# Side-chain chemistry at a nanobody interface with UPF0250 protein E2O54_03995

A site that mixes nonpolar and charged side chains poses a problem of solvation: a binder gains by covering the former, but pays for stripping water from the latter unless it supplies new partners. The site studied here, on UPF0250 protein E2O54_03995 from a Gammaproteobacteria bacterium, presented such a mixture across strands, loops and a helix. The binder was a nanobody (VHH) of 118 residues.

Target sequence: MSDQQSPRIEFPCDYPIKIVGENRADFITKVVEVTRRHAPEVTLAQVRVRNSREGNYASVTITIRATGEAQLKRLHADLQTYAAVRLVL

Starting design: QVQLQESGGGLVQPGGSLRLSCIASGRISSINFLGWFRQVPGKERTFVSGIDLILGIIYYVNSVKGRFTISRDRAKNTVYLQMNSLKPEDTAVYYCAADLLHDDDFYWGQGTQVTVSS

Predicted complex (target, then binder):
Amino acid sequence: MSDQQSPRIEFPCDYPIKIVGENRADFITKVVEVTRRHAPEVTLAQVRVRNSREGNYASVTITIRATGEAQLKRLHADLQTYAAVRLVL
Amino acid sequence: QVQLQESGGGLVQPGGSLRLSCIASGRISSINFLGWFRQVPGKERTFVSGIDLILGIIYYVNSVKGRFTISRDRAKNTVYLQMNSLKPEDTAVYYCAADLLHDDDFYWGQGTQVTVSS
């Protein structure tokens, strides 16, 4: 139950969703694949990757054309089904 | 810029409880996530718990589920971490973290030490 103190998002918008997880060989590819099921317009041009200092974790930022809260919730849920995903922002 | 100030750390016996607080100030209208990470010396910071402020989704790492509860006071721009049933492995510096929707990096507080001594 959000109130007026939280960020307001007006849809549609460019939304830089951030996925943090284990730095496995297939992590980036899997995260992009899952994201494209919900935002088919995503290409590698919208993907940015940062590894942790020790290389154990990766942070992937994918900018999508977000169409609504329902899309974001479905994408969050879908990403969480992948065991390597720790946090979706 | 966003500034984060943690408080509530301390020394506690196993099984005890502590409540951490994090007050956010500055450009707070853009914060889309507030949460907690912890760090043991010589290791990377690791995720503990957080709140997605846009979707209202609450996250916990598996090792703290059922023991830690995250909550927020929207009026005070404050997030709390209630830590119950504390174990020695919970000993760490706890950092408040904020993510702003269009920034690449997290904003971090200075940390608060939690020590659980058997």

All structures were computed, and all outcomes were predictions drawn from those structures rather than measurements. At each step, a script made replacements in the best design so far. Residues were numbered sequentially along each chain, without an antibody numbering scheme.

## Step 1. L55R

According to the prediction, L55R made the binder worse at holding the target. In the starting design, this CDR2 leucine lay against E69, L72, K73 and H76 of the target's helix. The arginine variant could not be placed reliably, so its contacts were unknown. Although target E69 offered an opposite charge, a long cation may have been ill suited to the neighbouring L72 and K73. The starting design was retained.

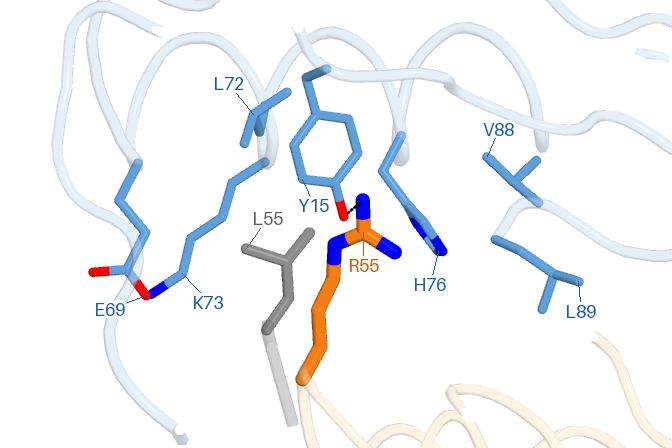
Binder replacement L55R near target E69, L72, K73 and H76, with the old side chain in gray, the new one in orange and target residues in blue. Only one of the repeated predictions is pictured each time, with dashes for its possible hydrogen bonds; the discussion ignores those that don't recur across predictions.

## Step 2. D52L/L100F

Per the model, D52L/L100F probably boosted affinity for the target. The CDR2 aspartate had only grazed target H76, V88 and L89, whereas leucine settled against H76 and L89, plausibly sparing the cost of desolvating a carboxylate beside nonpolar surface. In CDR3, L100 had lacked a stable partner, while F100 formed a backbone hydrogen bond to target K18. Binder D104 lost its own backbone bond to that lysine, and framework E44 gained contact with target Y57. Both replacements were carried forward, their separate contributions unresolved.

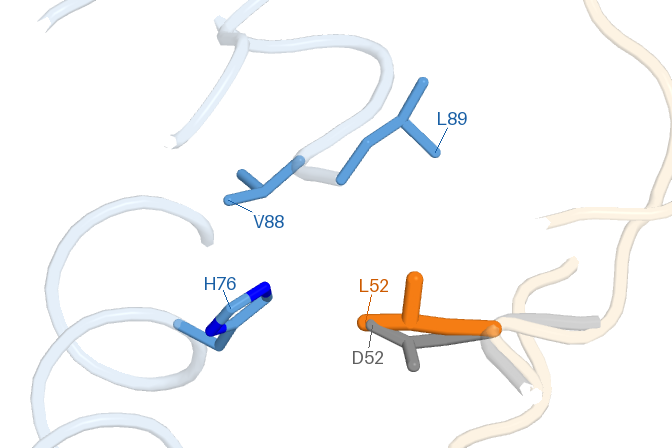
Binder replacement D52L with target H76, V88 and L89.

## Step 3. L101M

L101M, compared with the best design so far, was predicted to preserve affinity for the target. Both side chains at this CDR3 position rested on target Y15 and P16, suggesting that a flexible nonpolar residue of similar size could cover those rings about equally well. Leucine was kept.

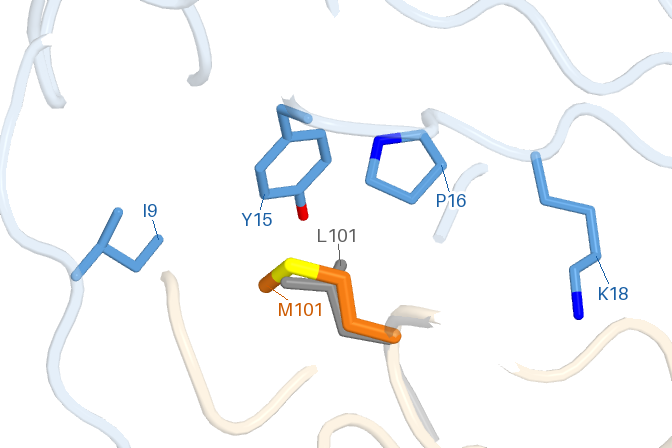
Binder replacement L101M with target I9, Y15, P16 and K18.

## Step 4. D103E

The model classified D103E as affinity-enhancing. Aspartate and glutamate at this CDR3 position each made a backbone hydrogen bond to target K18, so the contacts did not explain the gain. The extra methylene may have placed the negative charge more comfortably near a basic part of the target. E103 was carried forward.

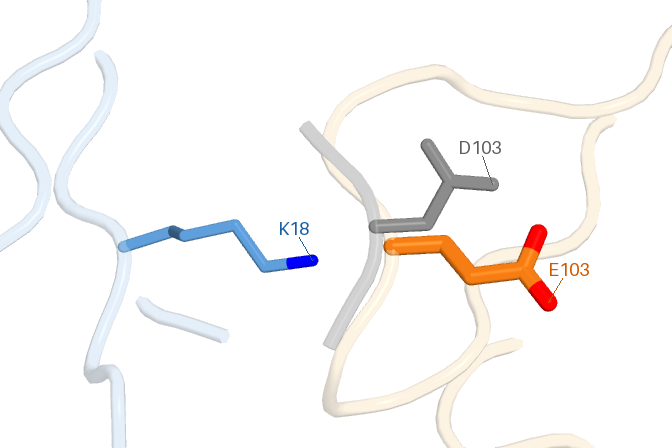
Binder replacement D103E beside target K18.

## Step 5. F33Y/D99N

Given F33Y/D99N, predicted binding stayed about level. In CDR1, tyrosine covered target L87 and L89 as phenylalanine had. In CDR3, asparagine remained against target L89 but exchanged the salt bridge with target K18 for a hydrogen bond. Binder L101 gained a backbone bond to the same lysine, and framework R74 lost contact with target D3. A neutral polar partner for the lysine thus appeared tolerable, at least in this pairing. Neither replacement was adopted.

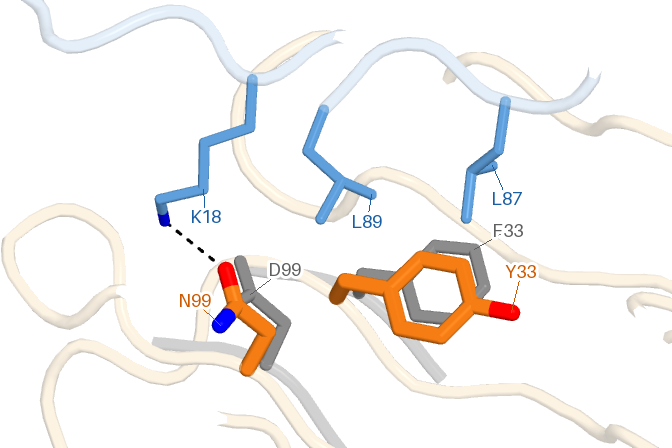
Binder replacements F33Y/D99N with target K18, L87 and L89.

## Step 6. I31D/I54V

According to the prediction, I31D/I54V weakened the binder's hold on the target. CDR2 I54 had spanned target P7 and I9, but the shorter valine reached only I9. In CDR1, D31 pressed against target P7, which I31 had merely brushed. The proline thereby traded a hydrocarbon neighbour for a charged one, a plausible source of the loss. Binder R74 also lost a salt bridge to target D3, although binder L101 gained a backbone bond to target K18. The pair was discarded.

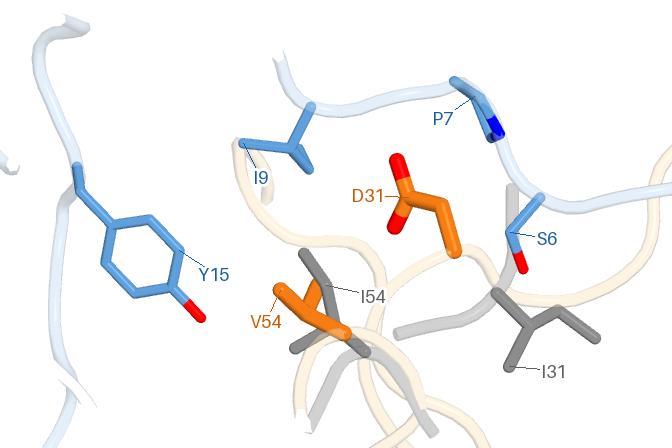
Binder replacements I31D/I54V with target S6, P7, I9 and Y15.

## Step 7. L52I/D104L

L52I/D104L was predicted to reduce affinity relative to the best design so far. CDR3 D104 had formed a salt bridge with target R48 and a backbone hydrogen bond to target R50; leucine lost both and simply leaned on R50. In CDR2, the β-branched I52 kept target L89 but lost H76, and the bridge between binder R74 and target D3 disappeared. Removing an acid from beside the arginines was a likely cost, though it was not tested alone. Neither change was kept.

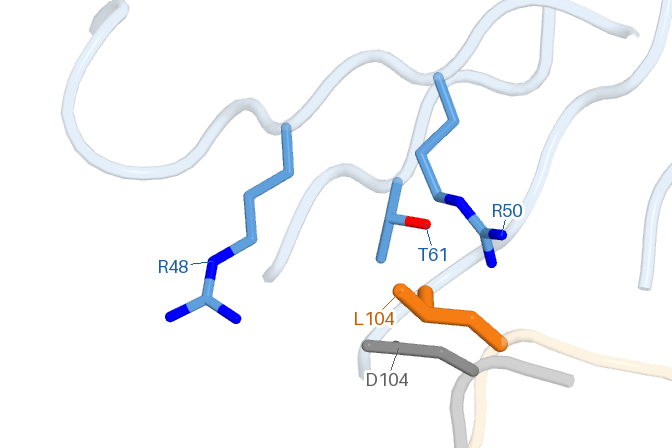
Binder replacement D104L with target R48, R50 and T61.

## Step 8. S30E/I57G

The computed classification of S30E/I57G was affinity-enhancing. In CDR1, glutamate only skimmed target P7, as serine had, while glycine in CDR2 gave up the contact of I57 with target H76. Binder L52, L55 and R74 also lost packing against target H76, K73 and D3, respectively, and binder L101 gained a backbone bond to target K18. These changes, mostly losses, did not readily explain the result. Glycine may have let CDR2 relax, or the added negative charge may have suited the site. Both replacements were carried forward.

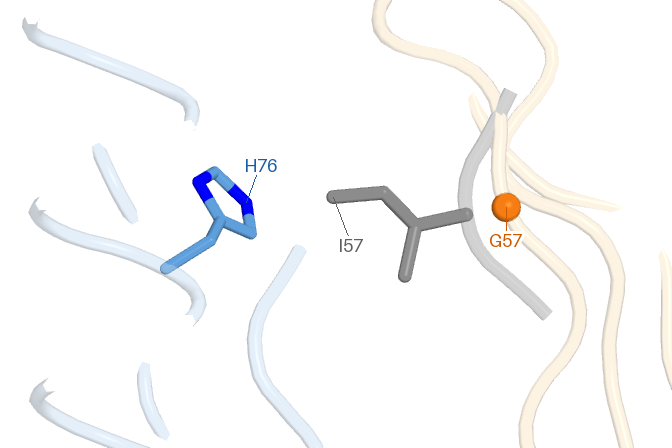
Binder replacement I57G beside target H76.

## Step 9. F33L/D104G

With F33L/D104G, modelled binding dropped. The CDR1 ring had covered target L87 and L89, whereas leucine reached only L89. Glycine in CDR3 preserved the backbone bond to target R50 but could not replace the salt bridge to target R48. Either the reduced nonpolar coverage or the missing charge could have been responsible, and the pair was set aside.

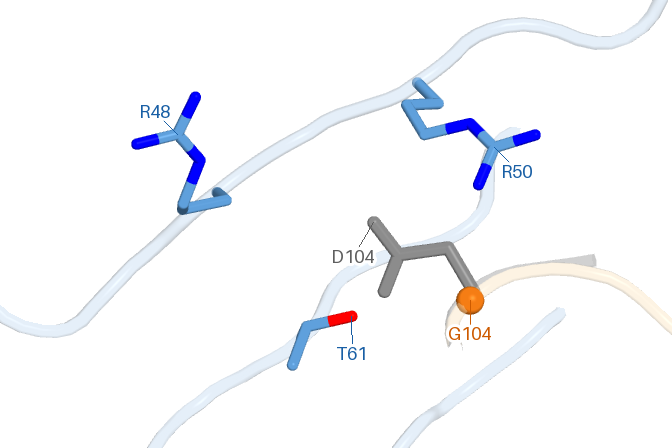
Binder replacement D104G with target R48, R50 and T61.

## Step 10. S29V/F33Q

According to the prediction, S29V/F33Q made the binder far worse at holding the target. Of these CDR1 residues, S29 had made only glancing contact with target Q5 and P7, while F33 had lain on target L87 and L89. No dependable arrangement emerged for the variant. A polar amide facing those leucines seemed the likelier cause, but an effect of valine on the loop could not be excluded. Both were rejected.

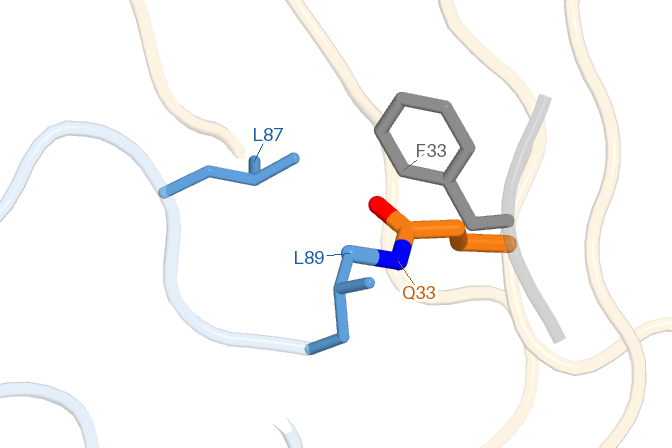
Binder replacement F33Q with target L87 and L89.

## Step 11. L55R

Per the model, L55R probably lowered affinity greatly when repeated in the updated design. Leucine had rested on target L72 and H76. Arginine stayed against H76 and hydrogen-bonded to it and to the backbone of target V88, but lost L72; binder D104 also lost its backbone bond to target R50. The new hydrogen bonds apparently did not repay the loss of nonpolar contact and the cost of desolvating a charge. As in step 1, leucine was retained.

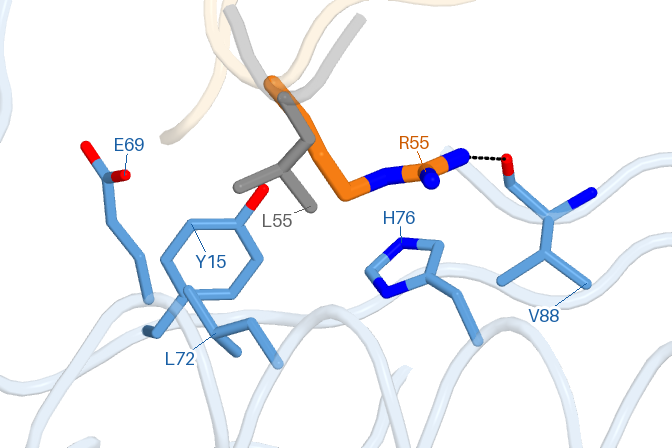
Binder replacement L55R with target Y15, E69, L72, H76 and V88.

## Step 12. I28N/D99W

I28N/D99W, compared with the best design so far, was predicted to reduce affinity sharply. Asparagine in CDR1 lost the contact of I28 with target Q4. Tryptophan in CDR3 lay against target K18 and L89 but removed the salt bridge to the lysine. Binder F100 and L101 lost their backbone bonds to that lysine while D104 gained one, and binder I54 left target P7. Because N99 had been tolerated in step 5, the bulk of the indole seemed a better explanation than lost charge alone, although I28N may have contributed. Neither was kept.

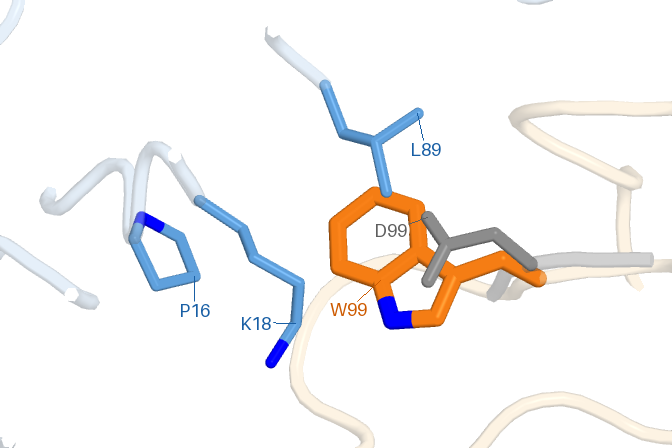
Binder replacement D99W with target P16, K18 and L89.

## Step 13. L52M/L101F

The model classed L52M/L101F as strongly affinity-reducing. Methionine in CDR2 still met target L89, and phenylalanine in CDR3 still covered target Y15 and P16, but the backbone bond from position 101 to target K18 vanished. Binder D99 gained packing against that lysine, whereas binder I54 and L55 parted from target P7 and H76, respectively, and binder D104 lost its backbone bond to target R50. Such scattered losses suggested that one or both new shapes had shifted the binder's seating. Both leucines were retained.

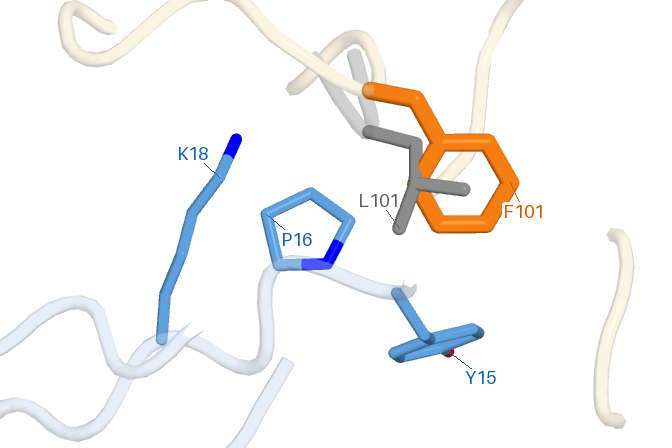
Binder replacement L101F with target Y15, P16 and K18.

## Step 14. F100Y/E103D

Given F100Y/E103D, predicted binding fell. Both CDR3 positions kept their backbone bonds to target K18, so the contacts offered no explanation. The result agreed with the preference for glutamate isolated in step 4, leaving the effect of the tyrosine hydroxyl undetermined. The pair was not adopted.

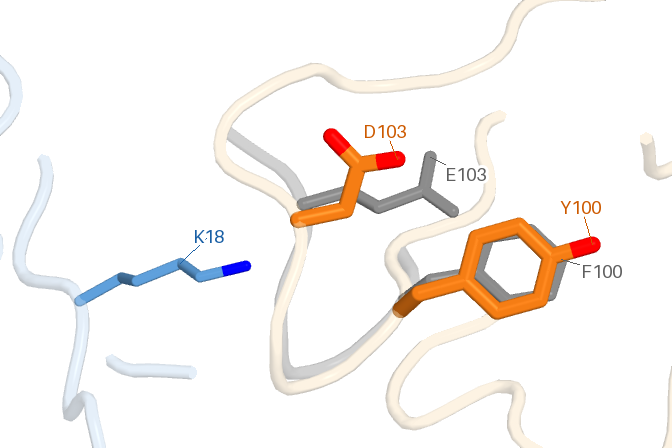
Binder replacements F100Y/E103D beside target K18.

## Step 15. L101K/D105W

According to the prediction, L101K/D105W left the binder worse at holding the target. Lysine remained against target Y15 and P16 and formed hydrogen bonds to Y15 and the backbones of target P16 and L89, but lost the backbone bond to target K18. Further along CDR3, tryptophan scarcely reached target R50, with which D105 had formed a salt bridge. Desolvating a cation near the target's own lysine may have outweighed the new bonds, though the tryptophan could have shared the blame. Both were discarded.

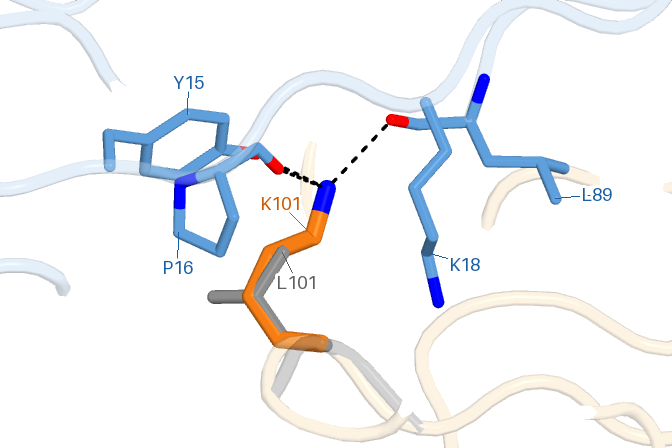
Binder replacement L101K with target Y15, P16, K18 and L89.

## Step 16. L53I/D105G

Per the model, L53I/D105G probably did not alter affinity. CDR2 position 53 stayed peripheral, brushing target Q5 instead of S6. Glycine in CDR3 abolished the salt bridge to target R50, and binder D104 lost its backbone bond to that arginine. Unless I53 compensated, these interactions contributed little, so the lost bridge alone was unlikely to explain step 15. The replacements were not carried forward.

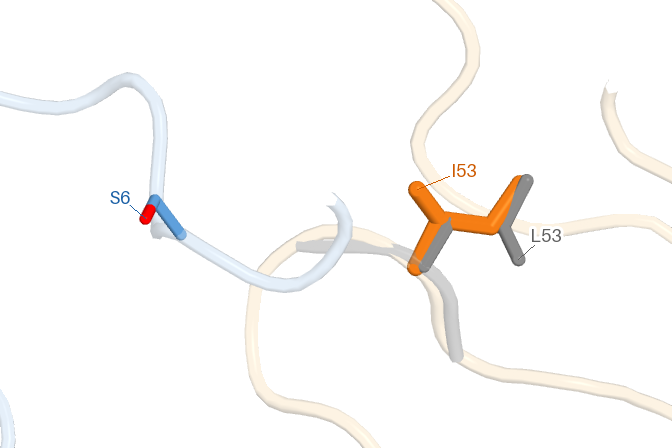
Binder replacement L53I beside target S6.

## The resulting design and the preferences of the site

The best design overall arose in step 8 and carried S30E/D52L/I57G/L100F/D103E. It was predicted to bind far better than the starting design, and its interface was modelled with confidence.

Final sequence: QVQLQESGGGLVQPGGSLRLSCIASGRISEINFLGWFRQVPGKERTFVSGILLILGGIYYVNSVKGRFTISRDRAKNTVYLQMNSLKPEDTAVYYCAADFLHEDDFYWGQGTQVTVSS

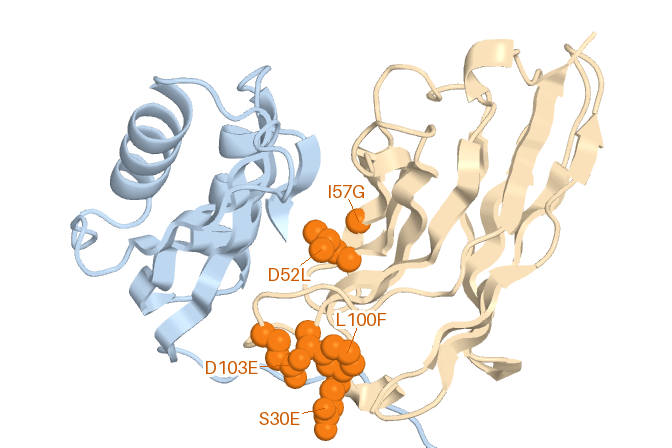
The final complex, with the target in pale blue, the binder in pale orange and the side chains that differ from the start as orange spheres.

The predictions favoured closely fitted nonpolar side chains over the target's nonpolar patches. These were an aromatic ring at binder position 33 for target L87 and L89, leucine at 52 for target L89, isoleucine at 54 for target P7 and I9, leucine at 55 for target L72 and H76, and leucine or methionine at 101 for target Y15 and P16. Binder E44, T46, F47, Y59, H102 and F106 also lined the interface but were never varied.

Opposite the basic residues, the predictions favoured an acidic CDR3 whose backbone could hydrogen-bond to target K18. This meant aspartate or asparagine at 99, glutamate rather than aspartate at 103, and aspartate at 104 for target R48, while the acid at 105 appeared dispensable. Binder F100, E30 and G57 belonged to favourable pairs, without a clear role for their side chains.

The model disfavoured arginine at binder position 55, despite its added hydrogen bonds. With less certainty, because each came with another replacement, it also disfavoured losing the ring at 33 or the acid at 104, placing a bulky residue at 99, and introducing an aromatic or cationic side chain at 101.